# Reading a binding site around one arginine: a minibinder against a STAS domain

The most distinctive residue of this site is an arginine. It stands at the edge of a largely greasy surface, and a binder that covers that surface has to decide what to offer its positive charge. The target is a STAS domain-containing protein from *Terriglobus albidus*, and the binder is a small protein of three helices. All structures and binding effects described here are computed, taken from a structure prediction model's own judgement of the interface, and none is measured.

Target sequence: MTPMSIRKRAVNILQLPGQISSSSHAEILRRLKLAVQSGHPRFVLDCSRIEVMGAEEIQFILSCLEEAMKHNGDVRLAAVTPEARAVLQNAGISRLFEIYGSTESAIHSYQVRPASMAPLYSETAETQPDSEYAA

Starting binder sequence: MSPEDRRGLRELERELARALRDYERRHRAARTPRERRRVRRENVFEPLVAAVQGALRSGLEAAQQEIAELFSAFLDAVDAVS

Backbone model:
Amino acid sequence: MTPMSIRKRAVNILQLPGQISSSSHAEILRRLKLAVQSGHPRFVLDCSRIEVMGAEEIQFILSCLEEAMKHNGDVRLAAVTPEARAVLQNAGISRLFEIYGSTESAIHSYQVRPASMAPLYSETAETQPDSEYAA
Amino acid sequence: MSPEDRRGLRELERELARALRDYERRHRAARTPRERRRVRRENVFEPLVAAVQGALRSGLEAAQQEIAELFSAFLDAVDAVS
């Protein structure tokens, strides 16, 4: 049913619950680690259900990013609410993530910018699709 | 700000300063795009992610603005080297 095998680069899409408990943190991270070990270290986290971005949610997305980066992957965030976006900015960590308005845009970003390095992103662009950088 | 928060902030600043020195040295020595990507991952992103997670676990919320300023300054310095 899910045509991930048809895509040129397999992208794992995870819809996050509105709150991350210690048990859901461990369970989801374990599944992410298995996907990484299978050679699929590219992720989109759908954040649309997160209304309050607290310390547990921040710790979780950072753990995901750390794991994906160890295997030359990335974690890109989708559908982050304005309030949650402000929390990430005020914590000084928004520059660690590519953030997109929709999961579709985030998924597409891996076709345009497949590199696994977590770049320092410009605050003025949803992506950074300069052809010079995409080479 | 409590003495524990101040001590934690100083430790964080020291760790980021070390990471920046390592980045500057290894960035200058990197010869290939693959090596430069590895250097940025190991000496910029991993130390920063670890620092953020450590600050959150230590409950340095009273110093959140100072921590965010440290992270911003660190990333600005990385950009200047790059």
């Amino acid at each position: 049913m899910t045509p991930m095998s048809i895509r040129k680069r397999a992208v794992n899409i995870l819809q996050l619950p509105g709150q991350i408990s210690s048990s859901s943190h461990a369970e989801i991270l374990r599944r992410l680690k298995l996907a990484v070990q299978s050679g699929h270290p590219r992720f989109v986290l759908d954040c649309s259900r997160i209304e309050v971005m607290g310390a547990e949610e921040i710790q979780f997305i950072l753990s995901c990013l750390e794991e994906a980066m160890k295997h030359n992957g990335d974690v890109r965030l989708a559908a982050v609410t304005p309030e949650a976006r402000a929390v990430l900015q005020n914590a000084g960590i928004s520059r660690l993530f590519e953030i997109y308005g929709s999961t579709e845009s985030a998924i597409h970003s891996y076709q345009v910018r497949p590199a696994s390095m977590a770049p320092l992103y410009s605050e003025t662009a949803e992506t950074q699709p300069d052809s010079e950088y995409a080479a | 700000m409590s003495p524990e928060d101040r001590r934690g902030l100083r430790e964080l600043e020291r760790e980021l300063a070390r990471a920046l020195r390592d980045y500057e040295r290894r960035h200058r020595a990197a010869r290939t795009p693959r090596e430069r990507r590895r250097v940025r991952r190991e000496n910029v992103f991993e130390p920063l992610v670890a620092a953020v997670q450590g600050a959150l676990r230590s409950g340095l919320e009273a110093a959140q603005q100072e921590i965010a300023e440290l992270f911003s300054a660190f990333l600005d310095a990385v950009d200047a080297v790059s």

The arginine is the target's R95. In the starting model, two acids on the binder's helix 3, D76 and D79, form salt bridges with it, while L75 packs against it. Nearby, the binder's A68 rests on the target's A91. Helix 2 covers the greasy part: F45 packs on the target's M69, L96 and P119, L48 on L96, and V49 and V52 on L62. At the far end of that helix, L56 meets the target's I58 and Q59.

Each trial below changes the best design so far, called the parent. A substitution is carried forward only if its trial improves on that parent.

## Trial 1: E46A/R57D

The parent is the starting design. Both substitutions are on helix 2. E46 has no steady contact with the target, and R57 only grazes the target's Q59. Does it matter if one charge disappears and the other is reversed?

The pair is predicted to be neutral, so the parent stays. D57 now hydrogen-bonds to Q59, while A46 still touches nothing steadily. One polar contact at the rim probably adds little.

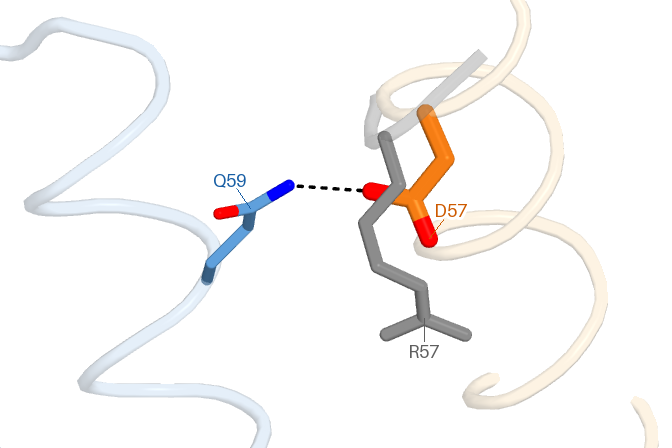
Close-up of R57D beside the target's Q59, with the old side chain in gray, the new one in orange and the target's residue in blue. Throughout, dashed lines are the polar contacts of just the one model drawn; only those that persist from model to model count as bonds in the text.

## Trial 2: R40F/F45W

R40 packs on the target's M117, and F45 sits on M69, L96 and P119. What happens when the first becomes aromatic and the second becomes a larger aromatic?

Predicted affinity decreases, and the parent is kept. W45 does reach more of the helical surface, packing on L62, L65, E66, M69 and L96, and F40 moves to P119. But V49 loses L62 and V52 loses I93. Perhaps the bulk of tryptophan displaces its smaller neighbors, though R40F may share the blame.

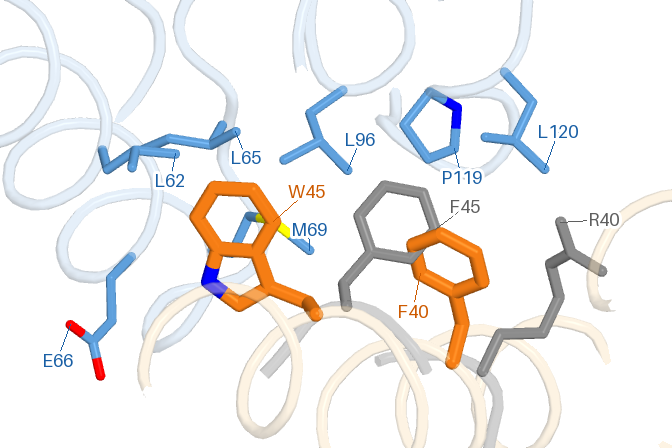
Close-up of F45W and R40F near the target's L62, L65, E66, M69, L96, P119 and L120.

## Trial 3: L48Q/D76N

L48 packs on the target's L96, and D76 holds a salt bridge with R95. Can polar but uncharged side chains do these two jobs?

This version is predicted to bind worse, so neither change is kept. The binder shifts on the target. Q48 hydrogen-bonds to the backbone of G92, while N76 makes only slight contact with R95. Asparagine has no charge to pair with the arginine, a likely part of the loss, but the trial cannot separate the two substitutions.

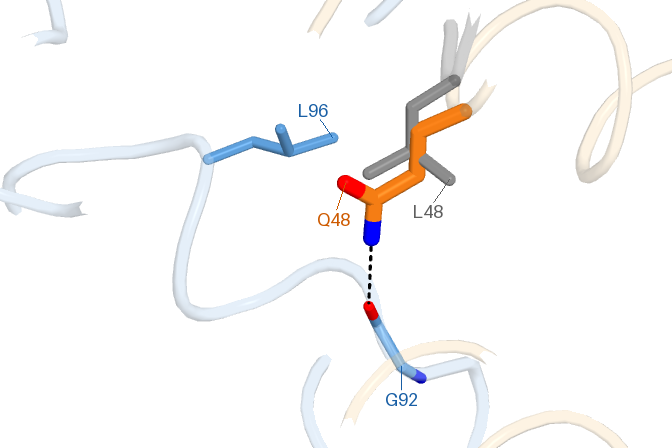
Close-up of L48Q near the target's G92 and L96.

## Trial 4: R57V/A68E

R57 grazes Q59, as before, and A68 on helix 3 packs on the target's A91. Would a long acid at 68 find something useful?

The result is predicted to be neutral, and the parent stands. E68 brushes the target's Q89, N90 and G92 without settling on any of them, V57 has no steady contact, and the binder's F71 now packs on G92. The modest contacts fit a modest effect.

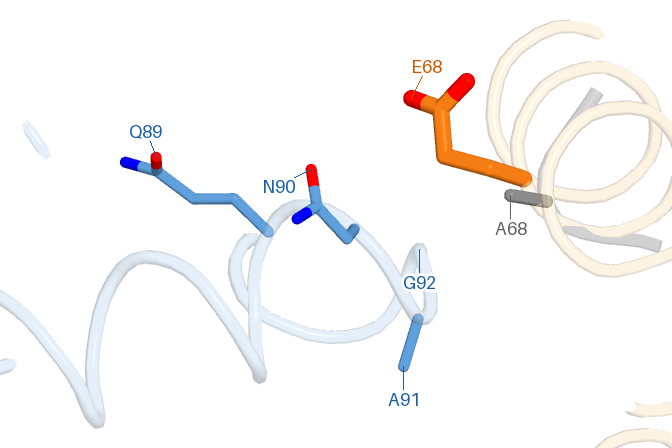
Close-up of A68E near the target's Q89, N90, A91 and G92.

## Trial 5: L48A/D76R

Here the same two positions as in trial 3 return: L48 on the target's L96, and D76 paired with R95. What if the leucine is trimmed to alanine and the acid becomes a base?

The combination is expected to hurt, and the parent remains. The model does not settle on a placement for this binder, so its new contacts cannot be read. An arginine facing the target's R95 would set like charges against each other, a plausible cause, though L48A also removes greasy surface.

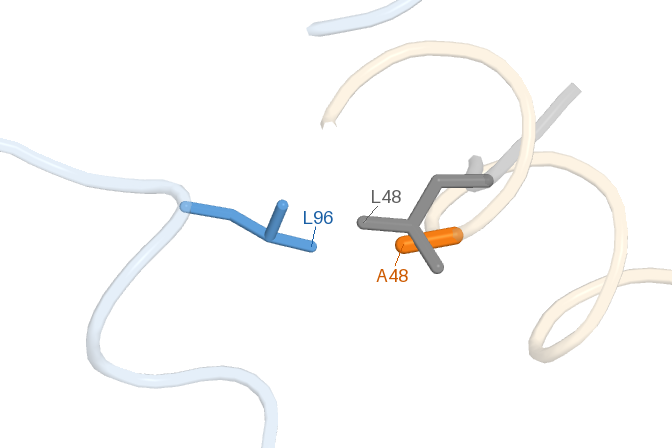
Close-up of L48A near the target's L96.

## Trial 6: F45L/G54A

F45 still packs on the target's M69, L96 and P119. The binder's G54, further along helix 2, touches nothing steadily. Is a smaller, non-aromatic side chain at 45 a loss?

Predicted affinity increases, and both substitutions enter the parent. The binder shifts, and L45 packs on the target's L65, E66 and M69. R41 gains K70 and F71 gains G92, while V52 gives up I93 and the binder's E46 comes near the like-charged E66 of the target. Leucine may simply fit this greasy patch better than a bulky ring, but G54A could also contribute.

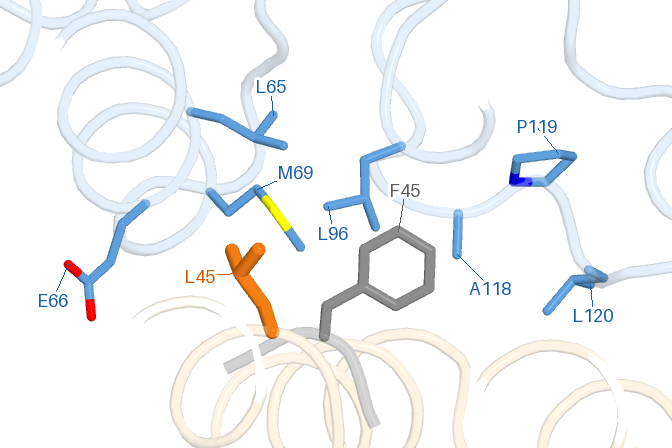
Close-up of F45L near the target's L65, E66, M69, L96, A118, P119 and L120.

## Trial 7: Q53N/R57K

In the new parent, Q53 lightly touches the target's Q59 and S63, and R57 has no steady contact. Do two such conservative exchanges register at all?

They do: the pair is predicted to bind better and becomes the parent. Yet N53 makes only light contact with Q59 and L62, and K57 makes none. The contacts do not explain the gain.

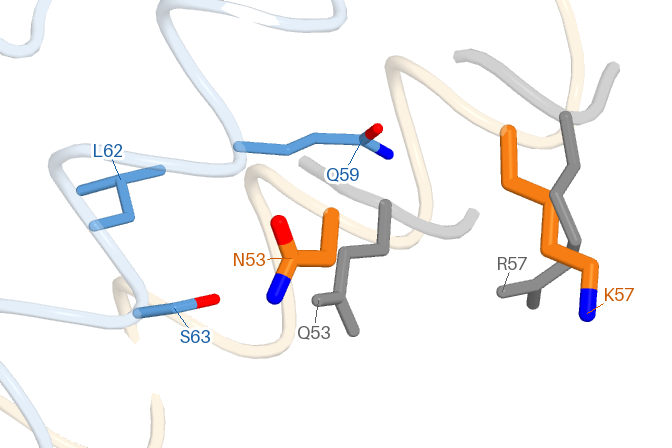
Close-up of Q53N and R57K near the target's Q59, L62 and S63.

## Trial 8: P33F/R36Q/L48M/S72V

P33 and R36, near the start of helix 2, have no steady contact. L48 packs on the target's L96, and S72 on helix 3 grazes R95. Is this set, mostly hydrophobic, an improvement?

It is predicted to be strongly deleterious, and the parent is unchanged. No placement of the binder is trustworthy, so there are no new contacts to interpret. Nor can any of the four substitutions be singled out.

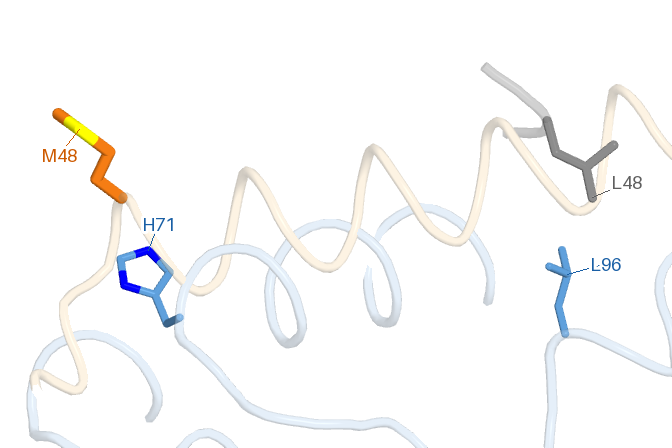
Close-up of L48M, with the variant laid onto the earlier design's pose, near the target's H71 and L96.

## Trial 9: E35I/E46Q/F71I/D76M

E35 is free of the target, E46 lightly touches its E66, F71 packs on G92, and D76 pairs with R95. How much does the site tolerate when two acids and a ring become aliphatic, and a third acid becomes neutral?

Very little: predicted affinity decreases greatly, and the parent holds. I71 still packs on G92, and R40 picks up L120, but M76 has no steady contact. Losing the negative charge opposite R95 is a likely contributor.

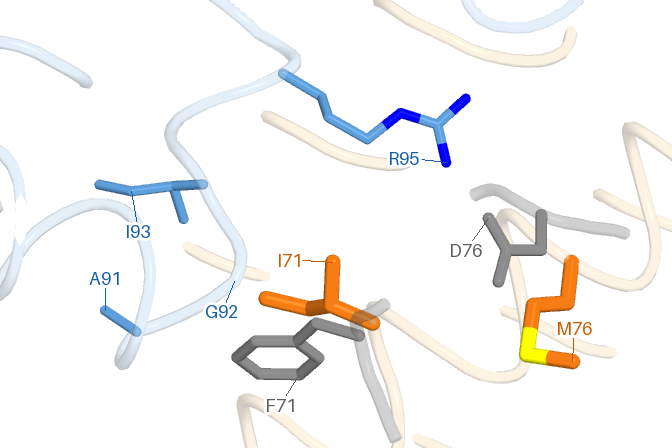
Close-up of F71I and D76M near the target's A91, G92, I93 and R95.

## Trial 10: N53G/S72K

N53 lightly touches the target's Q59 and L62, and S72 grazes R95. Would a long, basic side chain at 72 make a better neighbor for this stretch?

This pair is predicted to bind worse and is dropped. The binder shifts, K72 packs on G92, and G53 has lost its light contacts. Bringing a positive charge close to R95 may be unfavorable, though N53G is not ruled out as a cause.

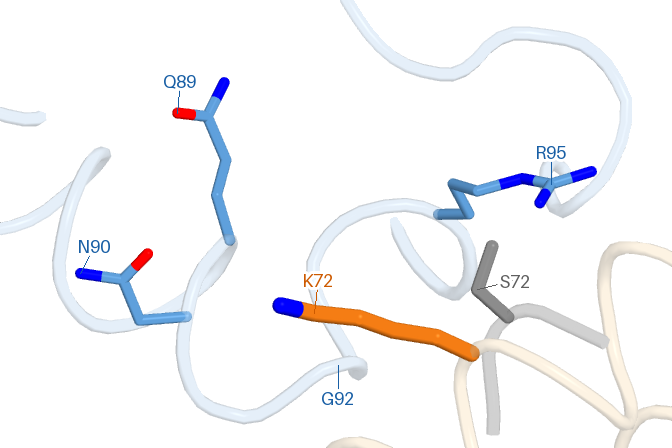
Close-up of S72K near the target's Q89, N90, G92 and R95.

## Trial 11: P33F/R37H/L48H/L75I

P33 is clear of the target and R37 grazes M117. L48 packs on L96, and L75 packs on R95. Can this set keep the binder in place?

It is expected to hurt badly, so the parent stays. Once more the model offers no dependable placement. Histidine is more polar than leucine and may suit the greasy surface at L96 less well, but four simultaneous changes leave that unproven.

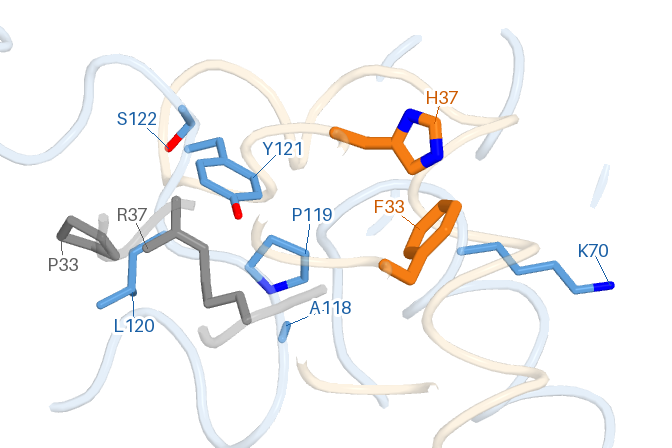
Close-up of R37H and P33F, with the variant laid onto the earlier design's pose, near the target's K70, A118, P119, L120, Y121 and S122.

## Trial 12: H27L/Q64H/F71V/D79E

H27 and Q64 make no steady contact. F71 packs on the target's G92, and D79 forms a salt bridge with R95. Glutamate keeps the charge of aspartate, so is the arginine still satisfied?

The salt bridge survives, but the design is predicted to be far worse, and the parent is retained. V71 still packs on G92, the binder's E46 now packs on the target's E66, N53 packs on Q59, and V52 loses L62. Valine offers less surface than phenylalanine, which may matter here.

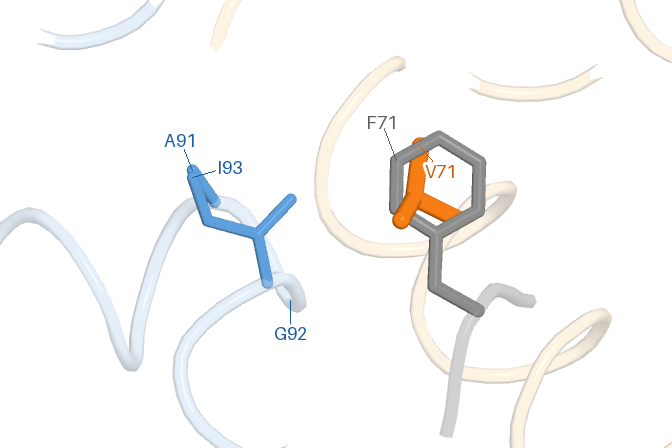
Close-up of F71V near the target's A91, G92 and I93.

## Trial 13: E24L/F71V

F71V returns, this time with a single companion: E24 on helix 1, which does not touch the target. Does the smaller side chain fare differently in this setting?

No, the pair is again predicted to be strongly deleterious, and the parent stands. V71 keeps its packing on G92, but the binder shifts and R41 loses M69. The smaller side chain is the more suspicious change, since E24 lies away from the interface, but E24L is not cleared.

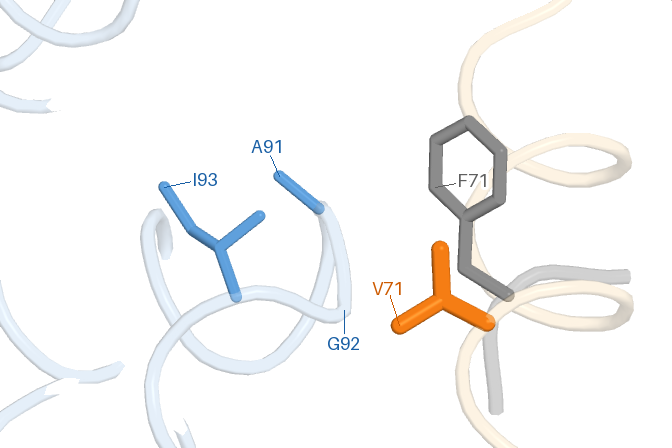
Close-up of F71V near the target's A91, G92 and I93 in the E24L/F71V variant.

## Trial 14: R37F/E46V/V49A/A68P

R37 grazes the target's M117, E46 lightly touches E66, V49 packs on L62, and A68 packs on A91. What do more grease at two positions, less at a third and a proline at the fourth add up to?

A large predicted loss, and the parent is kept. F37 packs on A118 and P68 still packs on A91, but V46 has no steady contact and A49 merely brushes E66. The smaller alanine no longer covers L62, one likely weakness among several possible ones.

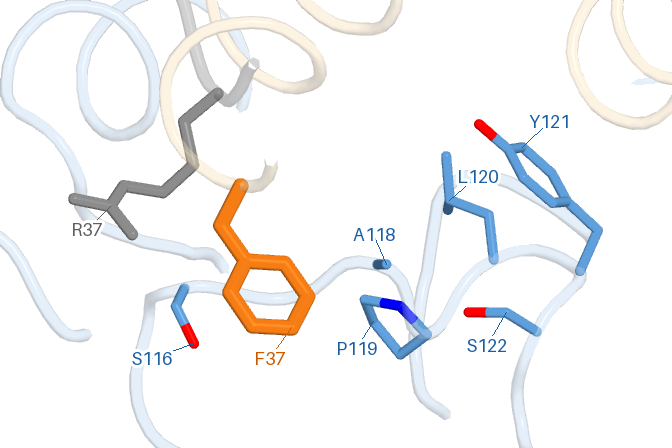
Close-up of R37F near the target's S116, A118, P119, L120, Y121 and S122.

## Trial 15: E42R/L45R/E66A/A68Y

E42 and the binder's own E66 are free of the target. L45 packs on the target's L65 and M69, and A68 on A91. Could an arginine at 45 find an acid to pair with?

It does, yet the design is predicted to bind far worse, and the parent remains. R45 keeps L65 and M69, forms a salt bridge with the target's D74 and hydrogen-bonds to the backbone of L96. Y68 still packs on A91. Placing a charge on a greasy patch may cost more than these contacts return.

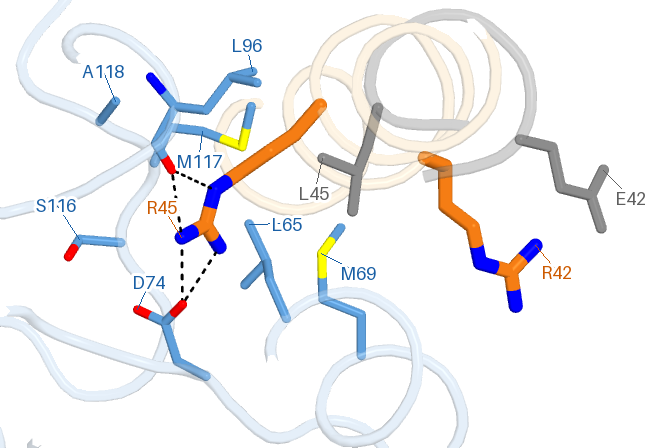
Close-up of L45R and E42R near the target's L65, M69, D74, L96, S116, M117 and A118.

## Trial 16: A29R/P33R/A68Y/S72H

A68Y comes back in new company. A29 and P33 touch nothing steadily, A68 packs on A91, and S72 grazes R95. Do an aromatic and a histidine side by side on helix 3 suit this corner?

The set is predicted to be beneficial and becomes the parent. Y68 packs on the target's I58, V87 and A91. H72 hydrogen-bonds to R95 and to the backbone of Q89, N90 and G92, and its own backbone bonds to that of A91. The binder shifts, so R37 now packs on N72 and hydrogen-bonds to the backbone of G73, while L48 gives up its packing on L96. The new polar and aromatic contacts plausibly help, but the four substitutions are not separated.

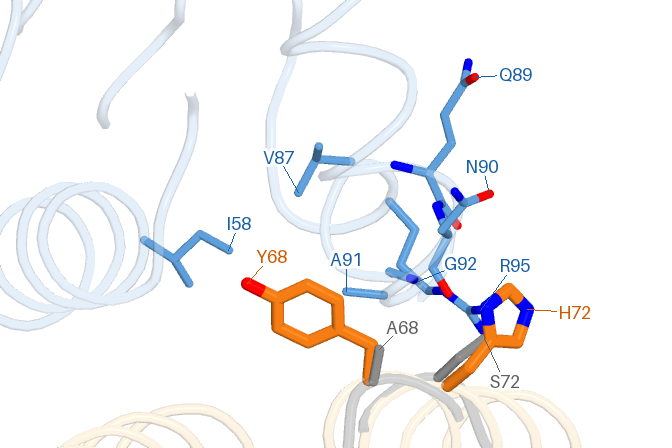
Close-up of A68Y and S72H, with the old binder laid onto the new pose, near the target's I58, V87, Q89, N90, A91, G92 and R95.

## Trial 17: R37F/L48Y

R37 now packs on the target's N72 and bonds to the backbone of G73, whereas L48 only skims L62 and L96. Would two aromatics grip harder?

The change is predicted to be highly deleterious, and the parent survives. Y48 packs on L96 and hydrogen-bonds to the backbone of G92, but F37 moves to S116, and R40 loses Y121. Phenylalanine cannot replace the side-chain hydrogen bond of R37, a probable part of the cost.

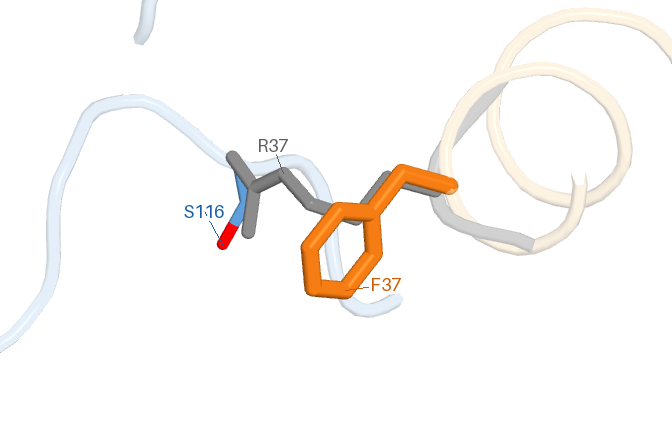
Close-up of R37F, with the old binder laid onto the new pose, near the target's S116.

## The best design

The best design is the one from trial 16, which also carries F45L/G54A and Q53N/R57K. It is predicted to bind far better than the starting design.

Final binder sequence: MSPEDRRGLRELERELARALRDYERRHRRARTRRERRRVRRENVLEPLVAAVNAALKSGLEAAQQEIYELFHAFLDAVDAVS

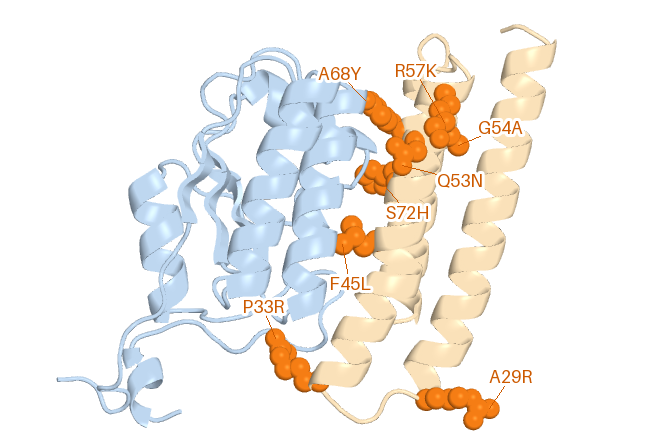
The whole final complex, with the target in pale blue, the binder in pale orange and the side chains that differ from the start as orange spheres.

## What this target wants from a binder

Around the target's R95, the predictions favor an acid at binder position 76. Asparagine, arginine and methionine there all appear in losing trials, though never alone. Next to it, histidine at 72 and tyrosine at 68 belong to the best design, where they cover the stretch from V87 to R95. Tyrosine at 68 is no guarantee, since it also appears in a losing set with L45R. Valine and lysine at 72 both occur in losing sets.

On the greasy surface around L62, L65 and M69, a medium-sized hydrophobic side chain is favored at 45: leucine does well, while tryptophan and arginine come with losses. Leucine also looks worth keeping at 48, where every replacement tried coincides with a loss, even though its contacts in the best design are light. Phenylalanine at 71 deserves the same caution, because isoleucine and valine both accompany large losses.

At 37, arginine suits the polar loop at N72 and G73, and phenylalanine or histidine is best avoided. Position 57 is forgiving. Because most trials change several residues together, these are leanings of the predictions, and whether any of these designs really binds is unknown.